The binder covers a surface where β-strands meet helices and an adjoining loop in an ABM domain-containing protein from Actinomycetota. It is an antibody Fv, numbered here sequentially along each chain. Nothing below has been measured: all structures and effects on binding are computed predictions.

Target sequence: MKTIVVRYQVKPNRADENQQLIEAVFAQLDEREPEGFTYKVFRLEDGVSFIHVVIEHDVDHADSLQAVPAFQAFVADIADRCDVPPVAMGATVVGGYR

Starting design: VH: EVKLVESGEGLVKPGGSLKLSCAASGFDIEGHEMSWVRQTPEKRLDWVAYIRINPNSAYYADTVKGRFTISRDNARNTLYLQMSSLKSEDTAMYYCTRIELRFFRFDFDVWGTGTTVTVSS VL: DIVMTQSQKFMSTSVGDRVSVTCKASQNIGNNLAWYQQKSGQSPKVVIYSASNRFSGVPDRFTGSGSGTDFTLTISNVQSEDLAEYFCHQNYNEPYTFGGGTKLEIK

Modelled complex:
Amino acid sequence: MKTIVVRYQVKPNRADENQQLIEAVFAQLDEREPEGFTYKVFRLEDGVSFIHVVIEHDVDHADSLQAVPAFQAFVADIADRCDVPPVAMGATVVGGYR
Amino acid sequence: EVKLVESGEGLVKPGGSLKLSCAASGFDIEGHEMSWVRQTPEKRLDWVAYIRINPNSAYYADTVKGRFTISRDNARNTLYLQMSSLKSEDTAMYYCTRIELRFFRFDFDVWGTGTTVTVSS
Amino acid sequence: DIVMTQSQKFMSTSVGDRVSVTCKASQNIGNNLAWYQQKSGQSPKVVIYSASNRFSGVPDRFTGSGSGTDFTLTISNVQSEDLAEYFCHQNYNEPYTFGGGTKLEIK
Repeated sequence: MKTIVVRYQVKPNRADENQQLIEAVFAQLDEREPEGFTYKVFRLEDGVSFIHVVIEHDVDHADSLQAVPAFQAFVADIADRCDVPPVAMGATVVGGYR
Repeated sequence: EVKLVESGEGLVKPGGSLKLSCAASGFDIEGHEMSWVRQTPEKRLDWVAYIRINPNSAYYADTVKGRFTISRDNARNTLYLQMSSLKSEDTAMYYCTRIELRFFRFDFDVWGTGTTVTVSS
Repeated sequence: DIVMTQSQKFMSTSVGDRVSVTCKASQNIGNNLAWYQQKSGQSPKVVIYSASNRFSGVPDRFTGSGSGTDFTLTISNVQSEDLAEYFCHQNYNEPYTFGGGTKLEIK
């Protein structure tokens, strides 16, 4: 089981676009129903910061997020949308409630 | 067990052409982004080209754009680099690489053994 | 293009020592950096990804650190098999560029 937490900050005039790209990712995930991971994205209350949390339950059998076309579209120009680049950090799950 | 092996090495004159091949085993290239990286005699590593999972989506370094073509044959599990209008500065060891892109991670996680291209008059 | 600078081209050390290889990015890249090791006559292989994560099979004596523009690969308790050239590589923005390399020599 592997957990990754990613934080970045987008340009204010690109924040709604960033959210729409992410919403398209989740629409395709809902349709395709890939298995082996939990994925959540948060837009923080400053309106420009985003946090992605990925928990891979079975790293050998997890489906690939990169194979989802909407995810490829989201990633394609992420550097151009960011004021603060993504920082991806490995994490350990220390607990969960609900 | 995952392995990449390049072939097609050669000595060519400026203006010449050469095609490199990269045979993959232990995984299917169809599901992966793939790349060519070269190492000059001065040991500098230069990215050359990569190809997304969609074979028509290829990207090139400015120094090779218009002269090199990256392609893949998923049925043969083979990556190609067609080189034309070769220049002396294209002399290098050419590596085939697999790109790991899972969850905001990017690295060249598999490298081939390399194949030498020499361009001299 | 993002320029990756490794200011030391050569470094000498002794078995058992601690050595640090530095890499500087021309702009903020977050932690989107990998370190590659290349032993003489071999192809490069990744040892660190996302600035600080060891690739599978890499000894604990290899540690990566840094974020933003300044990055360091530290090898503690250097072993003779660590004789290699080390390259940093940014994967934040295309074209994905390499540093010039730092050759580690064991004296």

Initially, CDR-H3 supplies two aromatic rings: heavy-chain F103 rests on target I4, V54, E56 and L65, and heavy-chain F104 on target V6, H52, F71, F74 and I78. Heavy-chain L101 hydrogen-bonds through its backbone to target Q66, and heavy-chain R102 forms a salt bridge with target E56. Light-chain N28, N31, N32, Y92 and N93 cover target A79 and the stretch from P85 to A88. This design serves as the lead at the outset.

Applied to this binder, heavy-chain S57T with light-chain N93R is predicted to be beneficial for binding. In CDR-L3, the asparagine only lies against target A79. Arginine keeps that contact, hydrogen-bonds to the A79 backbone and forms a salt bridge with target D80. Position 57, in CDR-H2, makes no persistent contact as either residue. A long cation reaching an acidic helix is thus the likelier source of the gain, although it is not tested alone. This mutant becomes the current lead.

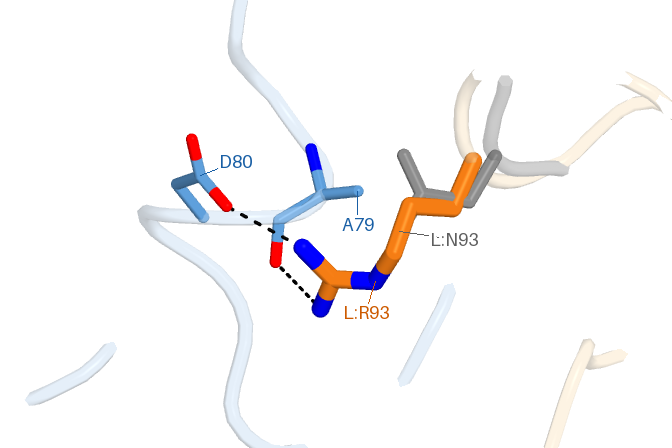
Light-chain N93R beside target A79 and D80, with the old side chain gray, the new one orange and target residues blue. Dashes in these pictures mark polar contacts in a single prediction; the discussion ignores those that don't recur across predictions.

For the mutant combining heavy-chain L101I and light-chain R93Y, binding probably deteriorates sharply. It cannot be placed reliably on the target, so its contacts are unknown. Tyrosine removes the charge that pairs with target D80, while β-branched isoleucine may disturb the CDR-H3 backbone where it bonds to target Q66. Neither substitution is kept.

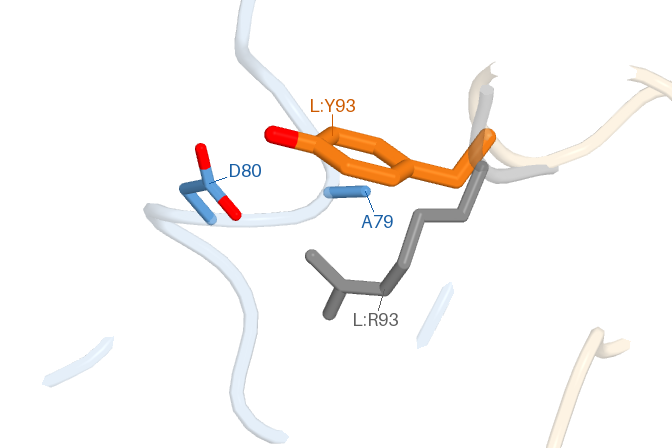
Light-chain R93Y near target A79 and D80, with the mutant laid onto the earlier design's pose.

The predicted affinity of light-chain G30Y with N31V is severely compromised, and the binding geometry is uncertain. In the current lead, these CDR-L1 residues face the target's P85–A88 stretch: G30 grazes it, while N31 rests on V87 and hydrogen-bonds to the A88 backbone. Valine has no polar side chain to offer, and tyrosine may need more room than glycine leaves. The lead is unchanged.

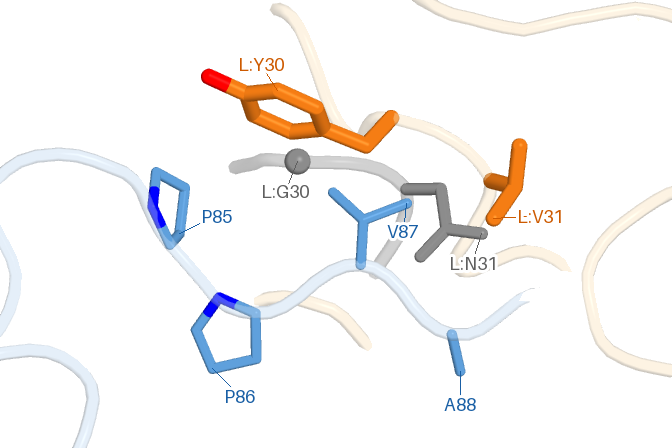
Light-chain N31V and G30Y beside target P85, P86, V87 and A88.

Heavy-chain R102K with light-chain N28I is predicted to disfavor binding strongly, and no dependable pose emerges. R102 pairs with target E56, and N28 lies against target P85. Lysine preserves the charge but lacks arginine's reach and spread of hydrogen-bond donors, while isoleucine brings a branched, nonpolar group into CDR-L1. The old contacts do not explain so large a loss. Both substitutions are discarded.

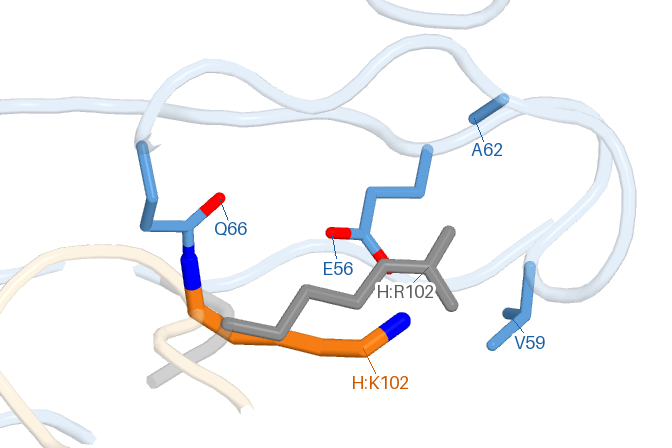
Heavy-chain R102K with target E56, V59, A62 and Q66.

The mutant carrying heavy-chain F103W and light-chain N32V is expected to bind far less strongly than the current lead. Its placement is unresolved. F103 fits against target I4, V54 and E56, where the larger indole may be hard to accommodate. Valine at 32 cannot reproduce the asparagine's hydrogen bond to the target P86 backbone. The two effects cannot be separated, and the lead stands.

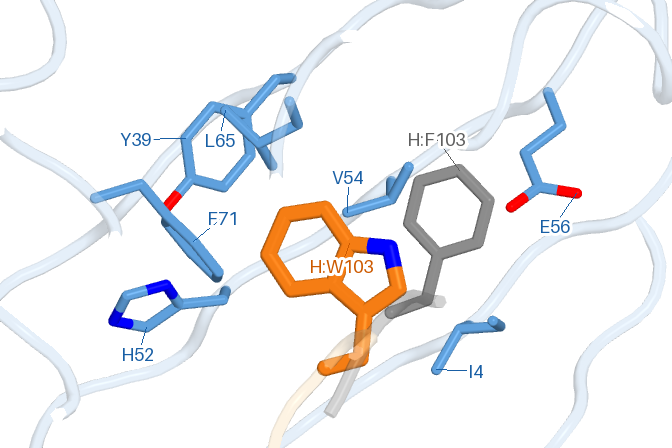
Heavy-chain F103W among target I4, Y39, H52, V54, E56, L65 and F71.

The predicted effect of heavy-chain R52K and N54W with light-chain Y92M is a large reduction in binding, with no trustworthy model of the complex. In CDR-H2 of the current lead, R52 rests on target Q72, and N54 skims target A67, P69 and Q72, an edge that may not accept tryptophan. Y92 spans target A79, P85 and P86. Aromatic rings stack well against proline, and flexible methionine may be a poor replacement. None of the three is retained.

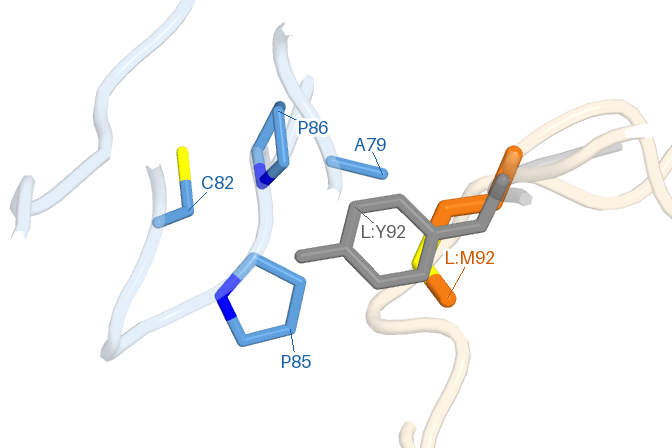
Light-chain Y92M beside target A79, C82, P85 and P86.

Light-chain N53T with E94K is predicted to benefit binding. Position 53, in CDR-L2, has no lasting target contact before or after. E94 has none either, and K94 only brushes target A76, so direct contacts do not account for the gain. A plausible reason is electrostatic, since a negative charge becomes positive near the helix bearing target D77 and D80. Both substitutions pass into the new lead.

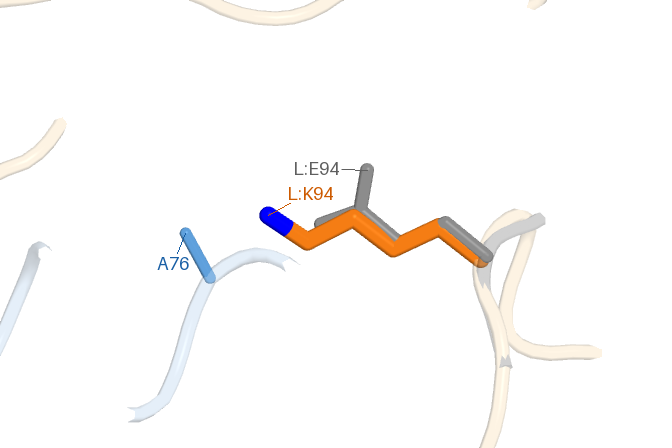
Light-chain E94K near target A76.

With heavy-chain N54S and light-chain R93Y, binding probably weakens. The backbone of N54 hydrogen-bonds to target Q72, whereas serine makes only glancing contact. Y93 still lies on target A79 and hydrogen-bonds to D80, but the salt bridge and the bond to the A79 backbone are gone. A neutral donor appears to be an incomplete substitute for arginine, though the serine may share the cost. The current lead is kept.

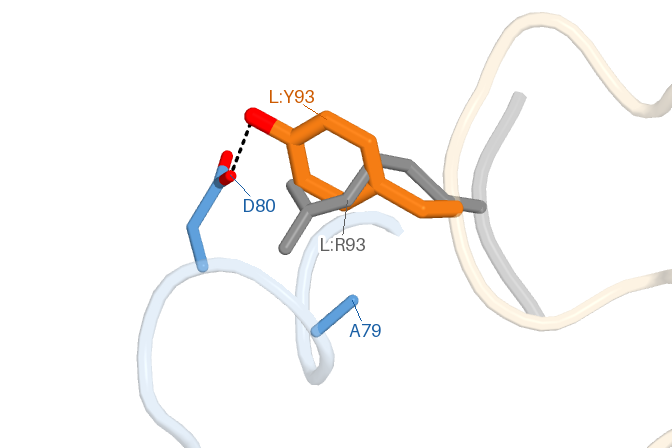
Light-chain R93Y beside target A79 and D80.

For light-chain Y49R with Y92S, the modelled affinity is heavily compromised. Framework residue Y49 hydrogen-bonds to target K2, and arginine instead sets a like charge beside that lysine. S92 scarcely reaches target A79 and P85, giving up the ring's broad contact with them and with P86. Heavy-chain F103 leaves target E56 and gains V6, Y39 and H52, which evidently does not offset the probable repulsion and lost packing. The mutant is set aside.

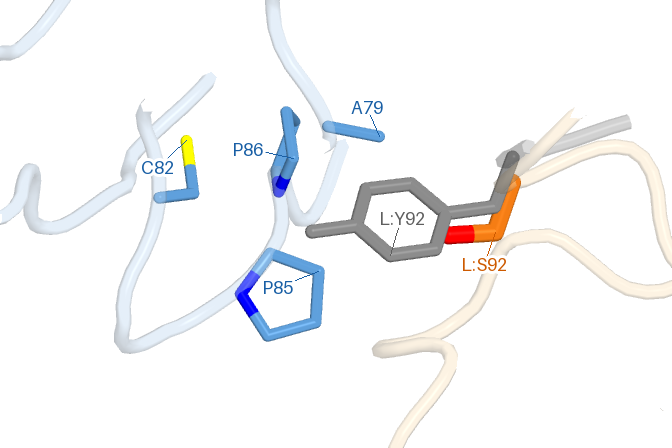
Light-chain Y92S with target A79, C82, P85 and P86.

Heavy-chain N54R with light-chain R93G is predicted to disfavor binding. R54 loses the backbone hydrogen bond to target Q72 and only grazes A67 and Q72, finding no acidic partner. G93 retains just a faint contact with target A79 and none with D80. The result suggests that a positive charge helps where it meets a carboxylate, and that moving it elsewhere does not compensate. The lead does not change.

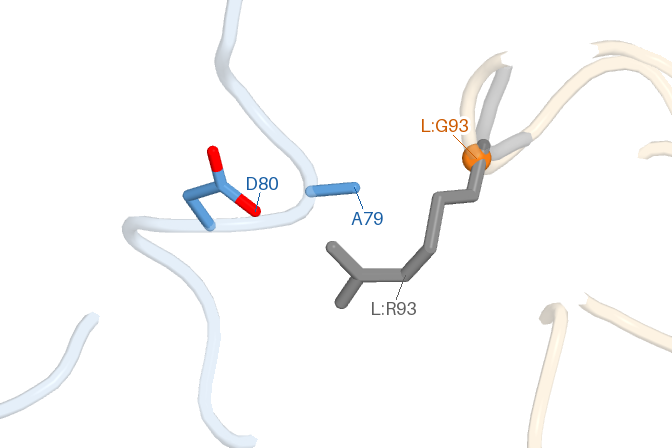
Light-chain R93G near target A79 and D80.

The heavy-chain R102Y and F103L mutant is expected to bind less strongly than the current lead. Y102 lies against target I4 and E56, replacing the salt bridge to E56 with a hydrogen bond. L103 keeps target I4 and V54 and gains F71, but loses F37, E56 and L65. Neighboring heavy-chain F104 gives up target H52 for Y8, V75 and I78. Leucine may fill this hydrophobic site less completely than a ring does, although the lost charge could also matter. Neither substitution is adopted.

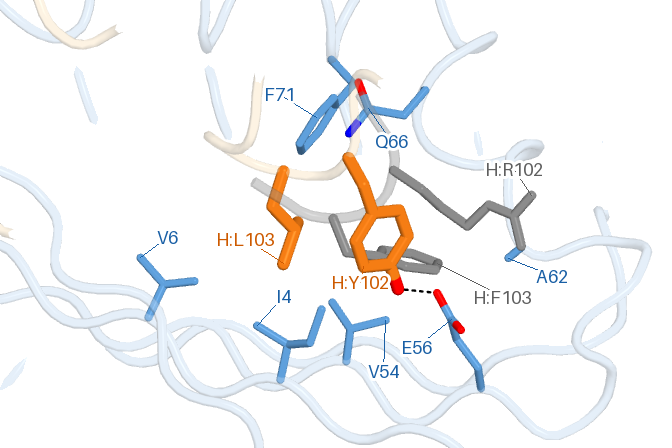
Heavy-chain F103L and R102Y among target I4, V6, V54, E56, A62, Q66 and F71.

Judged against the current lead, the computed effect of heavy-chain F103Y with light-chain R93Y is a reduction in binding. Y103 gains a hydrogen bond to target E56 but loses F37 and L65, perhaps because satisfying the hydroxyl draws the ring away from them. Y93 packs against target A79 and D80 and again trades the salt bridge for a hydrogen bond. Heavy-chain R52 also loses contact with target Q72. The pair is not carried forward.

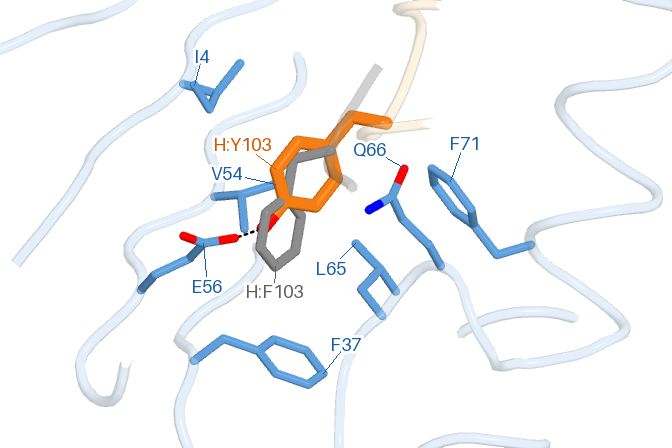
Heavy-chain F103Y among target I4, F37, V54, E56, L65, Q66 and F71.

Heavy-chain F104H with light-chain N28Q and N31P is predicted to be highly detrimental to binding, and the mutant's position on the target is uncertain. F104 sits among target V6, H52, F71 and F74, largely nonpolar surroundings that probably suit histidine poorly. Proline at 31 cannot donate a hydrogen bond to the target A88 backbone and restricts the loop, while glutamine lengthens the side chain beside target P85. Any of these may contribute, and all are dropped.

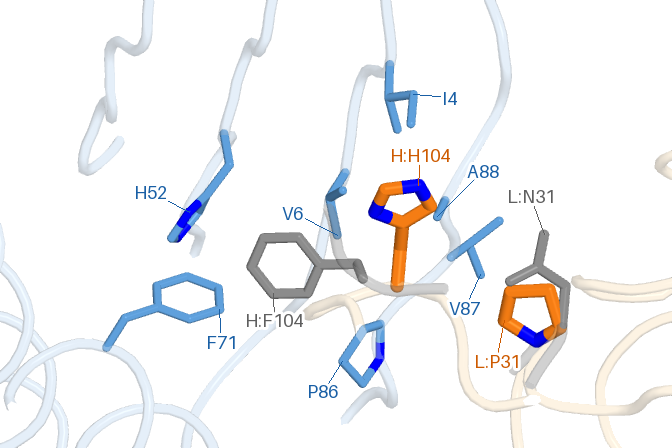
Heavy-chain F104H and light-chain N31P, laid onto the earlier design's pose, with target I4, V6, H52, F71, P86, V87 and A88.

For the mutant with heavy-chain A58G and E100K and light-chain N32A, binding probably improves. In CDR-H3, E100 has no stable contact, whereas K100 forms a salt bridge with target D63. Position 58 stays clear of the target, and A32 gives up the hydrogen bond to the target P86 backbone. Heavy-chain F103 gains target V6, Y39 and H52, while heavy-chain R52 loses target Q72 and heavy-chain R102 loses its salt bridge to target E56. The charge reversal is an attractive explanation, but no mutant isolates it. All three substitutions enter the current lead.

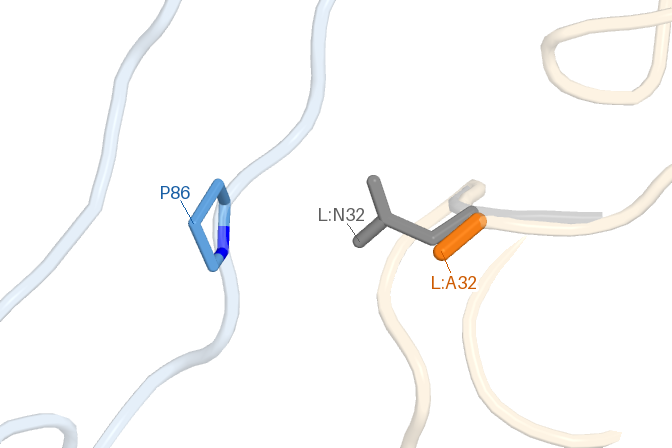
Light-chain N32A beside target P86.

The predicted affinity of light-chain I29T, Y92V and R93G together is greatly compromised. V92 only skims target P86 and V87, and G93 loses target A79 and D80 altogether. The slight contacts of position 29 move from target P85 and P86 to V87 and A88. Heavy-chain R52 gains target A76, but heavy-chain residues 101 to 103 all lose their backbone hydrogen bonds to target Q66. Removing both large CDR-L3 side chains seems to let the whole Fv shift. The lead is retained.

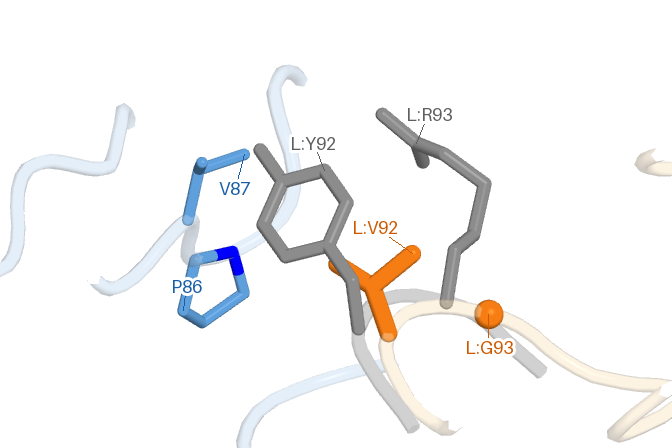
Light-chain Y92V and R93G near target P86 and V87, with the old binder laid onto the new pose.

Light-chain G30I with K94W is predicted to disfavor binding markedly, and yields no reliable pose. In the current lead, K94 now forms a salt bridge with target D77 and hydrogen-bonds to the A76 backbone, and tryptophan cannot supply that charge. Isoleucine, like the earlier tyrosine, may crowd target P85, P86 and V87 or resist a loop shape that glycine permits. Both substitutions are rejected.

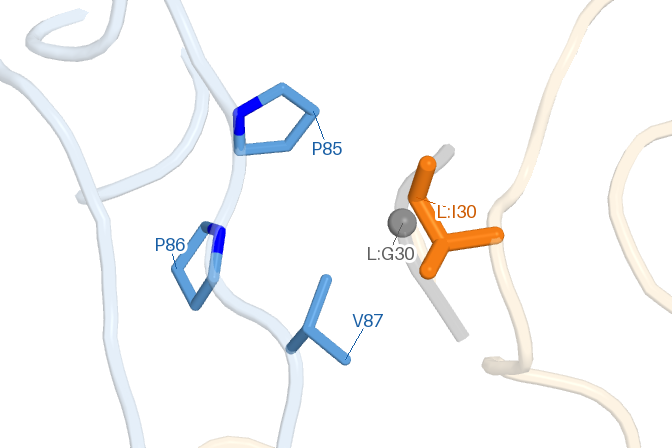
Light-chain G30I beside target P85, P86 and V87.

The best design overall carries heavy-chain S57T, A58G and E100K and light-chain N32A, N53T, N93R and E94K. It is predicted to bind far better than the starting design, and its interface is modelled with confidence.

Final design: VH: EVKLVESGEGLVKPGGSLKLSCAASGFDIEGHEMSWVRQTPEKRLDWVAYIRINPNTGYYADTVKGRFTISRDNARNTLYLQMSSLKSEDTAMYYCTRIKLRFFRFDFDVWGTGTTVTVSS VL: DIVMTQSQKFMSTSVGDRVSVTCKASQNIGNALAWYQQKSGQSPKVVIYSASTRFSGVPDRFTGSGSGTDFTLTISNVQSEDLAEYFCHQNYRKPYTFGGGTKLEIK

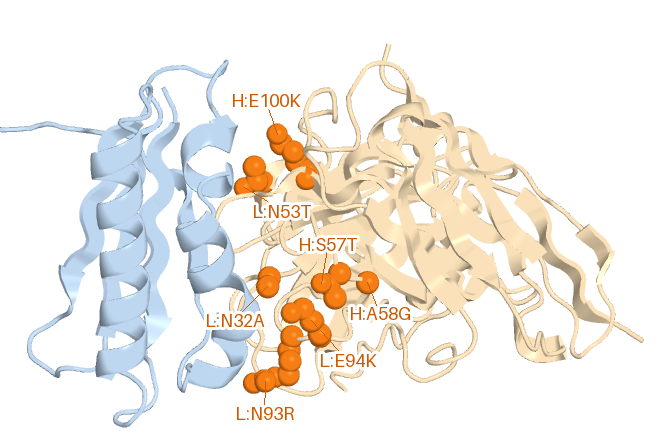
The whole final complex, with the target pale blue, the binder pale orange and side chains that differ from the start as orange spheres.

For this target, the predictions favor a hydrophobic center flanked by well-placed positive charges, with the caveat that substitutions are only tested in combination. Phenylalanines at heavy-chain 103 and 104 fill the surface formed by target I4, V6, Y8, Y39, H52, V54, L65, F71, F74 and I78, and the backbone of heavy-chain 101 to 103 bonds to target Q66. Heavy-chain K100, light-chain R93 and light-chain K94 pair with target D63, D80 and D77, respectively. The target's P85–A88 stretch is best served by an aromatic ring at light-chain 92, glycine at light-chain 30, and hydrogen bonds to its backbone from light-chain N31 and heavy-chain R105. The salt bridge to target E56 and the bond from light-chain N32 appear dispensable. The predictions argue against resizing or adding polarity to the two phenylalanines, replacing the tyrosine at light-chain 92, adding bulk at light-chain 30, removing the CDR-L3 cations, or placing a positive charge beside target K2.